The chemical problem on this 14-3-3 domain-containing protein is how to cover a mixed surface. The site is mostly helical, with aliphatic and aromatic side chains lying beside acidic and polar ones and a short loop at one edge. A binder has to bury the greasy parts without leaving polar groups stranded away from water.

Target sequence: MEKTKTELRDNCNDVLSLLEKFFIPNASQEESKVFYLKMKGDYYCYLTEVTAGDDKKGIMDQSQQAYQEAFEISKKEMQPTYPIRLGLALNFSVFY

The starting binder is a nanobody (VHH): EVQLVESGGGLVQAGGSLRLSCVASGIGASLEIAAWYRQPPGNERDWVATIFRSDTNYADSVKGRFTVSRDNAKNTLYLQMNSLEPEDTATYYCWDLLRLIWGQGTLVTVSS

This is the structural model for those sequences.
């Protein structure tokens, strides 16, 4: 349990760093950017599971922002039936 | 259930080249978004390269020398390493970023 929480936290931070530093700024296609932003939302969500107290709210806000941005891009650039857009709608509904 | 197996490591002289492979196997195996990391002896794992579709990124220390690529038909990730230096000596790991799983690693030793 404790080893798994530490591993999850470290892995989430590594993934989030790569997404923010390299993947999102260098995305050449809007579909790739949507995928990366969905991952960002997912990994912040995972991070809340291993974060306690007052820090949790800020991490939840970051997750919501990433999903919201992904969803807005997907509405403009992708048809409603694309699998990633359907996945975003499901994940986003957790907040509403 | 999904396993990652690295191979292609070995002993090589400085200035030489190696190509590492990482094969993903198991039910639902894929390498949709993946990375290479390396762990020099006595040190922590360091990021080397990432790939998703045609988007590739590299650590500054390997830019111009290393190339990551993927063969989707074989569920295989490659790392072509050229102009190797002794500082590249490390155990190299592939990492599936979606499943958060690591391979067992393959050792690369670069001699002077």
């Amino acid at each position: 349990m404790e080893k798994t929480k530490t591993e999850l936290r470290d892995n989430c931070n590594d993934v989030l760093s790569l997404l923010e530093k390299f993947f999102i700024p260098n995305a050449s296609q809007e579909e790739s950017k949507v995928f990366y932003l969905k991952m960002k939302g997912d990994y912040y969500c995972y991070l809340t599971e291993v974060t306690a107290g007052d820090d949790k709210k800020g991490i939840m806000d970051q997750s919501q922002q990433a999903y919201q941005e992904a969803f807005e891009i997907s509405k403009k650039e992708m048809q409603p039936t694309y699998p990633i857009r359907l996945g975003l709608a499901l994940n986003f509904s957790v907040f509403y | 259930e999904v396993q990652l197996v690295e191979s292609g490591g070995g002993l090589v002289q400085a200035g030489g080249s190696l190509r590492l492979s990482c094969v993903a196997s198991g039910i639902g195996a894929s390498l949709e978004i993946a990375a290479w990391y390396r762990q020099p002896p006595g040190n922590e794992r360091d990021w080397v390269a990432t790939i998703f579709r045609s988007d590739t990124n590299y650590a500054d220390s390997v830019k111009g020398r290393f190339t990551v690529s993927r063969d989707n038909a074989k569920n295989t990730l490659y790392l072509q390493m050229n102009s190797l230096e002794p500082e590249d000596t490390a155990t190299y790991y592939c990492w599936d970023l979606l499943r958060l799983i690591w391979g067992q690693g393959t050792l690369v030793t670069v001699s002077s």

Numbering runs sequentially along each chain and follows no antibody scheme. All structures and binding outcomes here are computed, and none has been checked by experiment. Each mutant is made from, and compared with, the best design so far, which I call the reference. At first that is the starting nanobody, which the prediction cannot place reliably on the target.

## Mutant 1: L98Y/L100E

Applied to this binder, L98Y/L100E is predicted to be detrimental to binding. Two CDR3 leucines give way to an aromatic ring and a carboxylate. Neither version has a dependable binding geometry, so contacts cannot explain the drop, and the start remains the reference.

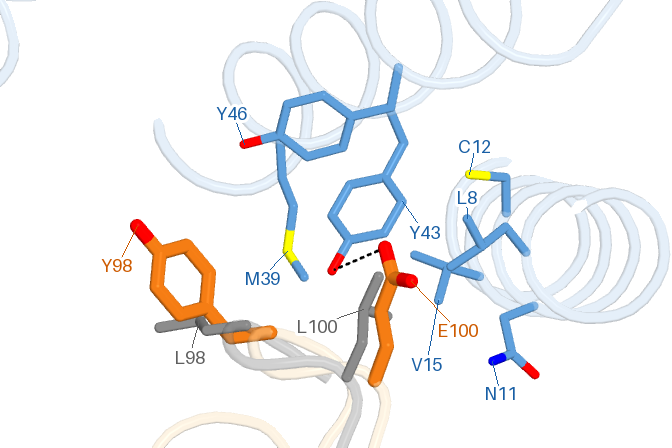
L98Y/L100E near target Val15, Met39, Tyr43 and Tyr46, with old side chains gray, new ones orange and target residues blue. Throughout, dashed lines are the polar contacts of just the one model drawn; the discussion ignores those that don't recur across predictions.

## Mutant 2: L97R/L98F

If L97R/L98F is applied, binding is expected to go down. This puts a positive charge and a phenyl ring side by side in CDR3. The placement is still uncertain, leaving no basis for blaming either mutation, and both are dropped.

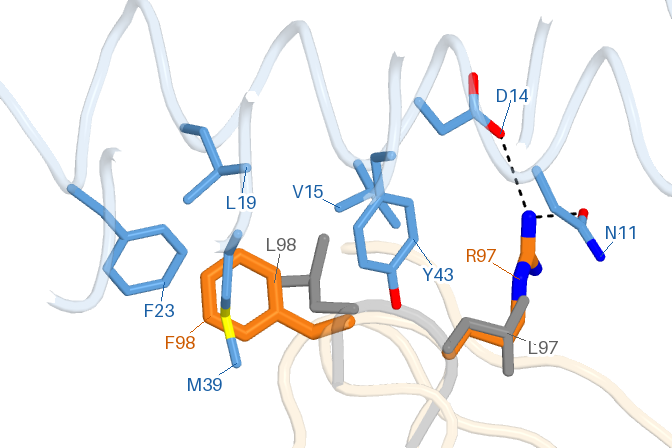
L97R/L98F, with the old binder laid onto the new pose, near target Asp14, Val15, Phe23 and Tyr43.

## Mutant 3: W95F

Should the binder carry W95F, its predicted affinity rises sharply. The nanobody now has a credible pose, with Phe95, at the base of CDR3, resting against target Asn11 and Val15. My inference is that a single ring fits against this helix where the larger indole keeps the surfaces from closing. W95F becomes the reference.

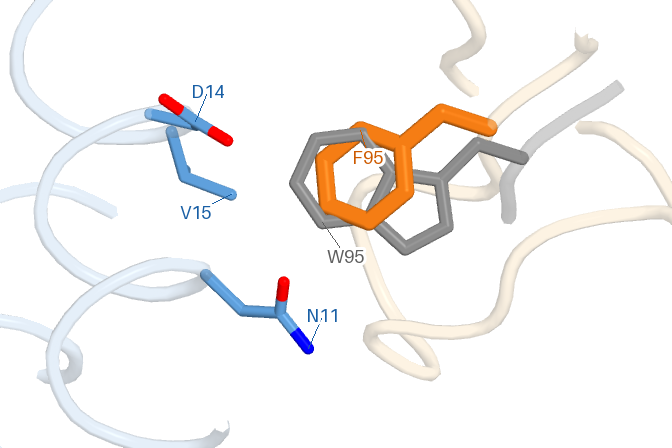
W95F with target Asn11, Asp14 and Val15.

## Mutant 4: I51M

I51M makes the binder much worse at binding in the prediction. Ile51 in CDR2 only grazes target Phe23, and Met51 makes no consistent contact. The effects spread: binder Ile33 and Phe52 lose Phe23 and Thr50 loses target Leu18, while binder Trp47 and Asn57 meet Phe23 instead. The branched isoleucine probably supports the local fold that positions its neighbours, and it stays.

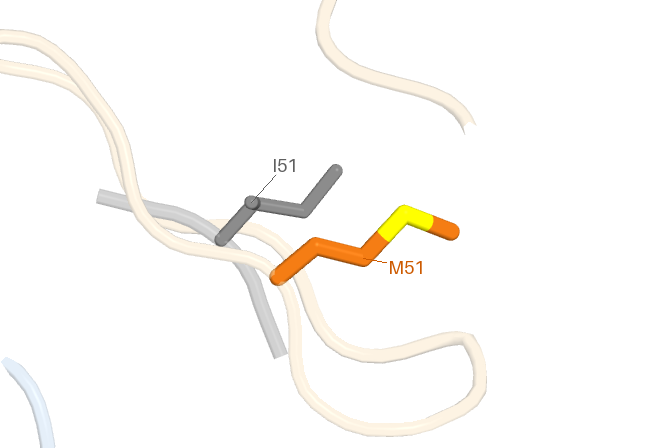
I51M, with no target residue close enough to be drawn.

## Mutant 5: T50V

For the T50V variant, predicted binding deteriorates badly. Thr50 in CDR2 lies against target Leu18 and Phe23, so swapping its hydroxyl for a methyl looks reasonable, yet the binder loses its defined pose. The contacts don't explain this, though the hydroxyl may matter within the nanobody itself. Thr50 is retained.

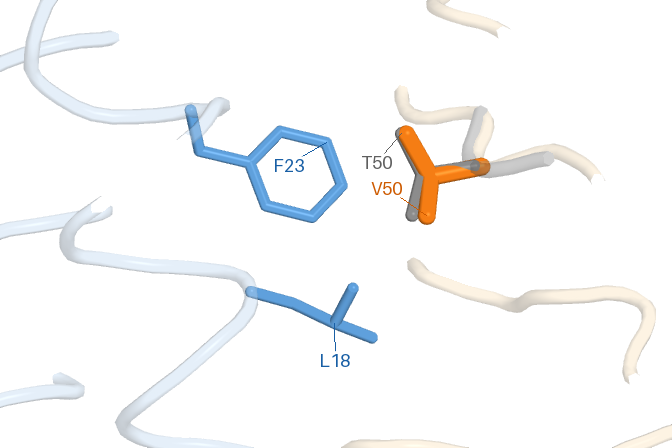
T50V with target Leu18 and Phe23.

## Mutant 6: N57Y

On this binder, N57Y is predicted to be highly detrimental. Asn57 in CDR2 sits against target Phe22 and hydrogen-bonds to target Asn26. With tyrosine there, no reliable complex emerges. A large ring may simply not fit, however attractive the nearby phenylalanines look. The reference is unchanged.

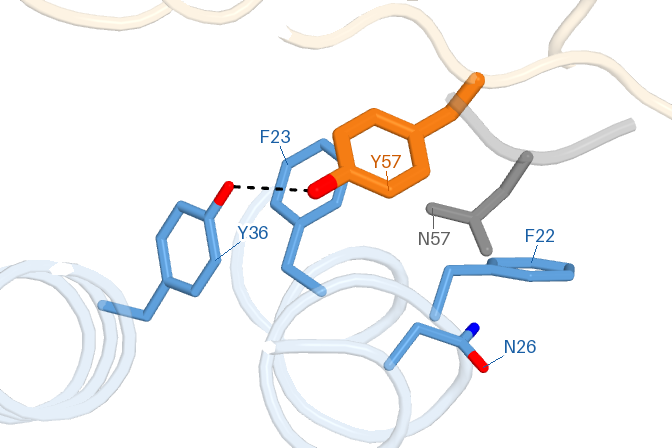
N57Y with target Phe22, Phe23, Asn26 and Tyr36.

## Mutant 7: F52Y/S54E

If F52Y/S54E is applied, computed binding goes up. Both positions are in CDR2. Tyr52 keeps the contacts that phenylalanine had with target Phe23, Ser32, Phe35 and Tyr36. Ser54 only brushed Ser28 in the target's loop, whereas the longer Glu54 hydrogen-bonds to it.

The new bond is the visible difference, but this mutant alone cannot divide the credit between the two mutations. Both go into the reference.

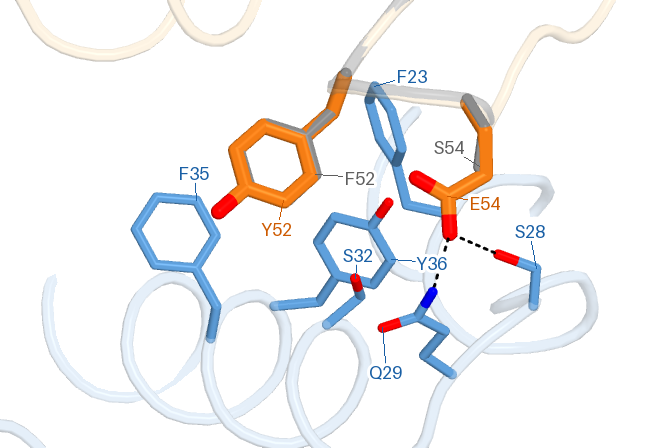
F52Y/S54E with target Phe23, Ser28, Gln29, Ser32, Phe35 and Tyr36.

## Mutant 8: I33V

With I33V, the binder's affinity is expected to fall. Ile33 in CDR1 nestles among target Phe23, Phe35, Tyr36 and Met39. Valine, one carbon shorter, no longer reaches Tyr36, and binder Tyr52 also slips off Phe23. That suggests this hydrophobic patch needs the full length of isoleucine, which is kept.

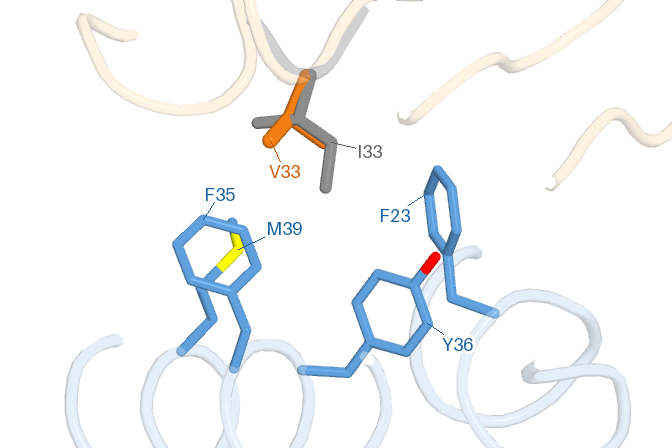
I33V with target Phe23, Phe35, Tyr36 and Met39.

## Mutant 9: N57G

N57G leaves the binder predicted to bind about as well as before. Glycine gives up the hydrogen bond to target Asn26 and hardly reaches Phe22, and binder Thr50 loses target Leu18.

Those interactions evidently contribute little on balance, perhaps because water can satisfy the polar groups. Taken with N57Y, this suggests that excess bulk matters more here than a missing side chain. Asn57 stays in the reference.

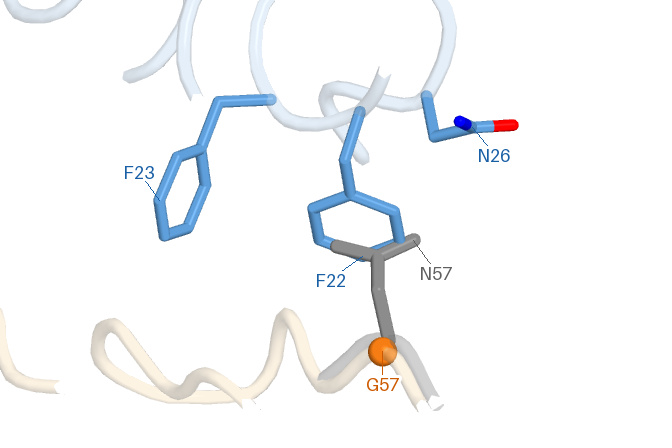
N57G with target Phe22, Phe23 and Asn26.

## Mutant 10: L97P/L98F

For the L97P/L98F variant, modelled binding deteriorates severely. In the reference, Leu97 touches target Val15, Leu18 and Phe23, Leu98 touches Met39, and both hydrogen-bond through their backbones to target Tyr43. The mutant has no trustworthy pose.

Proline removes a backbone NH and restricts the loop, which could spoil that arrangement. Phe98 may also be responsible, as it appears in both this mutant and L97R/L98F. Neither mutation is carried forward.

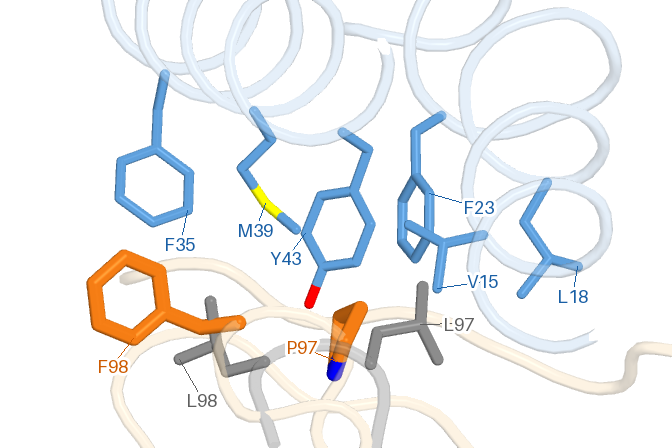
L97P/L98F with target Val15, Leu18, Phe23, Met39 and Tyr43.

## Mutant 11: Y52F

Applied to the reference, Y52F is predicted to weaken binding. It removes only the hydroxyl at position 52 and leaves Glu54 in place, so it shows that tyrosine contributes in its own right. Either ring contacts target Phe23, Ser32, Phe35 and Tyr36, so the contacts don't reveal why. Tyr52 remains.

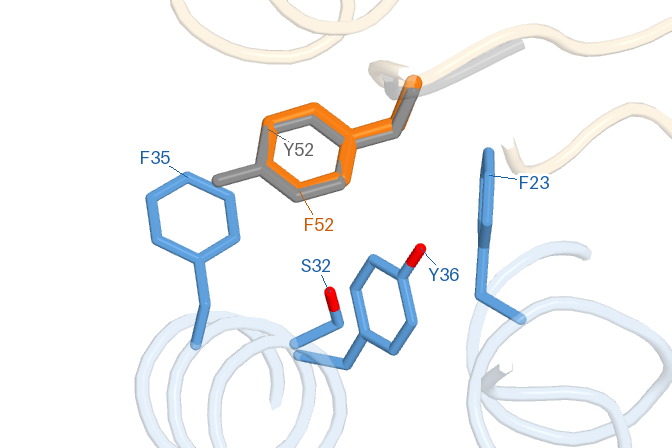
Y52F with target Phe23, Ser32, Phe35 and Tyr36.

## Mutant 12: Y52D/F95V

If Y52D/F95V is applied, binding is expected to drop steeply. Asp52 hydrogen-bonds to target Ser32 and Tyr36 and still leans on the latter, but loses Phe23 and Phe35. Val95 leaves target Asn11 and Val15 and only skims Tyr43.

The whole pose shifts. Binder Arg45 gains a hydrogen bond to target Asn11 and a salt bridge with Asp14, and binder Arg53 meets Phe35. Meanwhile binder Ile33 loses Phe23 and Tyr36, and Thr50 loses Leu18. The new polar bonds apparently cannot replace the lost packing, although the cost can't be assigned to one mutation. The reference stands.

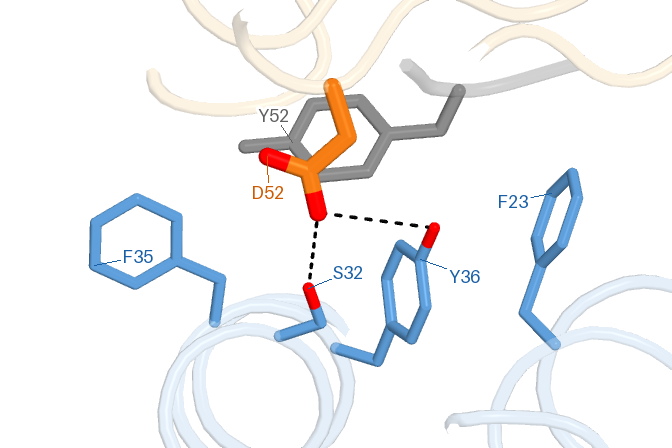
The Y52D mutation with target Phe23, Ser32, Phe35 and Tyr36.

## Mutant 13: Y52F/F95W

Should the binder carry Y52F/F95W, its predicted affinity falls a long way. The contacts of both rings can no longer be assigned, because the pose is lost. Y52F alone costs less and keeps the complex together, so the extra damage points to Trp95, consistent with the indole being too large. Both reversions are discarded.

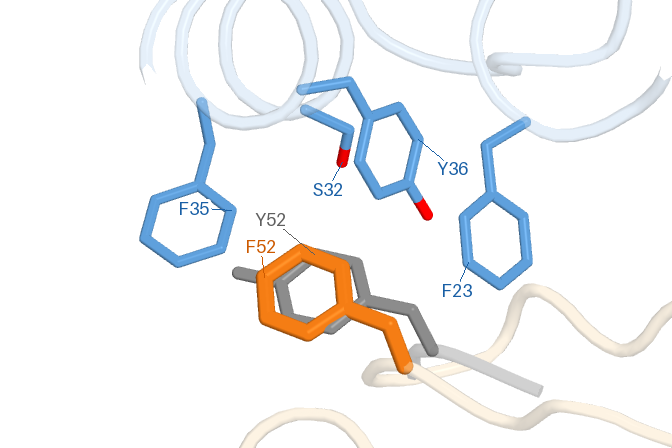
The Y52F mutation of this pair with target Phe23, Ser32, Phe35 and Tyr36.

## Mutant 14: L97Y

L97Y makes the binder bind better in the prediction. Tyr97 keeps the backbone hydrogen bond to target Tyr43 and the contacts with Val15 and Phe23, while trading Leu18 for Met39.

The surroundings adjust too. Binder Glu32 settles against target Phe35 and Asn57 against Phe23, and framework Tyr37 gains a hydrogen bond to target Asp14. In exchange, Tyr37 and Thr50 lose Leu18, and Ile33 loses Phe23. The broad ring plausibly fills the space between the helices better than leucine does. L97Y joins the reference.

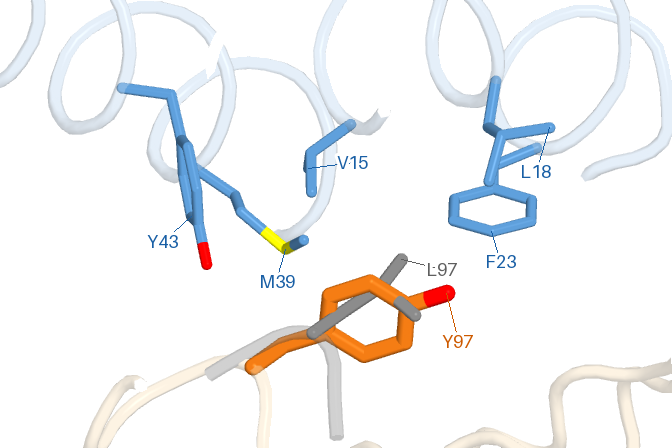
L97Y with target Val15, Leu18, Phe23, Met39 and Tyr43.

## Mutant 15: Y97M

For the Y97M variant, binding is predicted to deteriorate. Methionine returns to the leucine pattern, touching target Val15, Leu18 and Phe23 but not Met39, with the backbone bond to Tyr43 intact.

Binder Ile33 and Tyr52 now contact Phe23, and Thr50 regains Leu18, but the Glu32–Phe35, Tyr37–Asp14 and Asn57–Phe23 pairings disappear. Two aliphatic residues giving similar, less favorable arrangements suggests that hydrophobicity alone is not enough here. Tyr97 is kept.

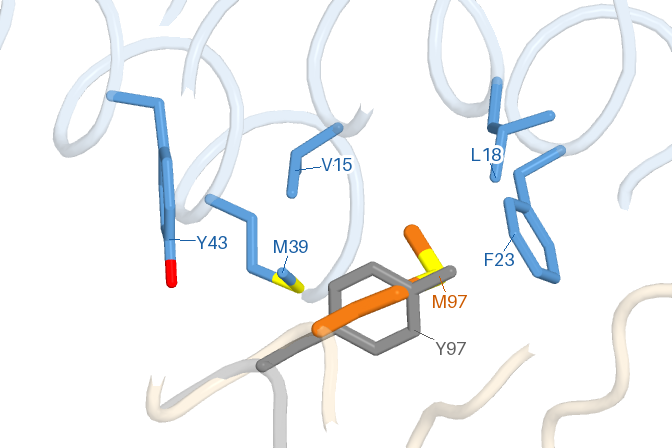
Y97M with target Val15, Leu18, Phe23, Met39 and Tyr43.

## Mutant 16: Y58T

Applied to this binder, Y58T is predicted to be neutral. Tyr58 in CDR2 makes only glancing contact with target Phe22, and threonine makes none that lasts. A ring this peripheral presumably buries little surface, so losing it costs little. The reference keeps Tyr58.

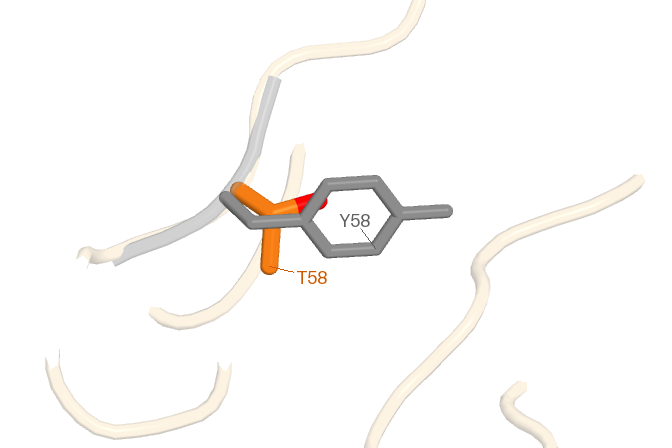
Y58T, with no target residue near enough to be drawn.

## Mutant 17: S30N/L100R

If S30N/L100R is applied, computed binding stays flat. Position 30 in CDR1 does not consistently engage the target as either serine or asparagine. In CDR3, Arg100 lies against target Tyr43 and Tyr46 just as leucine does, probably because its methylenes and flat guanidinium can also cover aromatic rings. Neither mutation is adopted.

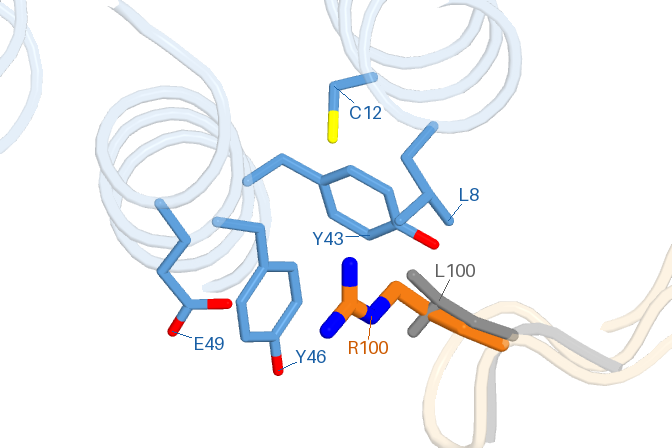
The L100R mutation with target Leu8, Cys12, Tyr43, Tyr46 and Glu49.

## The resulting design

The best design overall is mutant 14, which carries F52Y/S54E/W95F/L97Y. It is predicted to bind far better than the start, with a confidently modelled interface.

Final sequence: EVQLVESGGGLVQAGGSLRLSCVASGIGASLEIAAWYRQPPGNERDWVATIYREDTNYADSVKGRFTVSRDNAKNTLYLQMNSLEPEDTATYYCFDYLRLIWGQGTLVTVSS

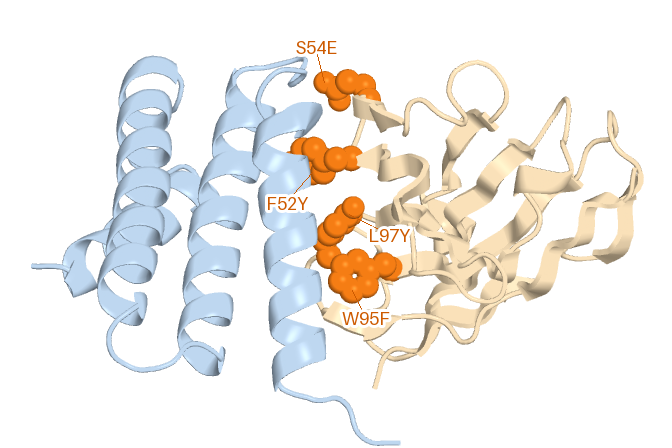
The whole final complex, with the target pale blue, the binder pale orange and the side chains that differ from the start as orange spheres.

## What this target wants

The predictions favor a closely fitted hydrophobic and aromatic core. In CDR3, that means phenylalanine at 95 against target Asn11, and tyrosine at 97 across Val15, Phe23 and Met39 with its backbone bonded to Tyr43. On the target's Phe35 and Tyr36, they favor isoleucine over valine at binder position 33 and tyrosine over phenylalanine at 52. Binder Thr50, against target Phe23, and its neighbour Ile51 are best left alone.

Polar partners surround this core in the final model. Binder Glu54 hydrogen-bonds to target Ser28 and Gln29, Asp55 to Ser28 and Tyr36, and Tyr37 to Asp14, while binder Arg53 forms a salt bridge with target Glu31. None of these binder residues is mutated on its own, so their individual worth is uncertain. Binder positions 30, 58 and 100 tolerate the replacements seen in the neutral mutants, and 57 accepts glycine.

The predictions argue against tryptophan at 95, tyrosine at 57, valine at 50 and methionine at 51. They also disfavor the paired mutations that put arginine or proline at 97 beside Phe98, or that give up both rings at 52 and 95, even when new polar bonds appear in return.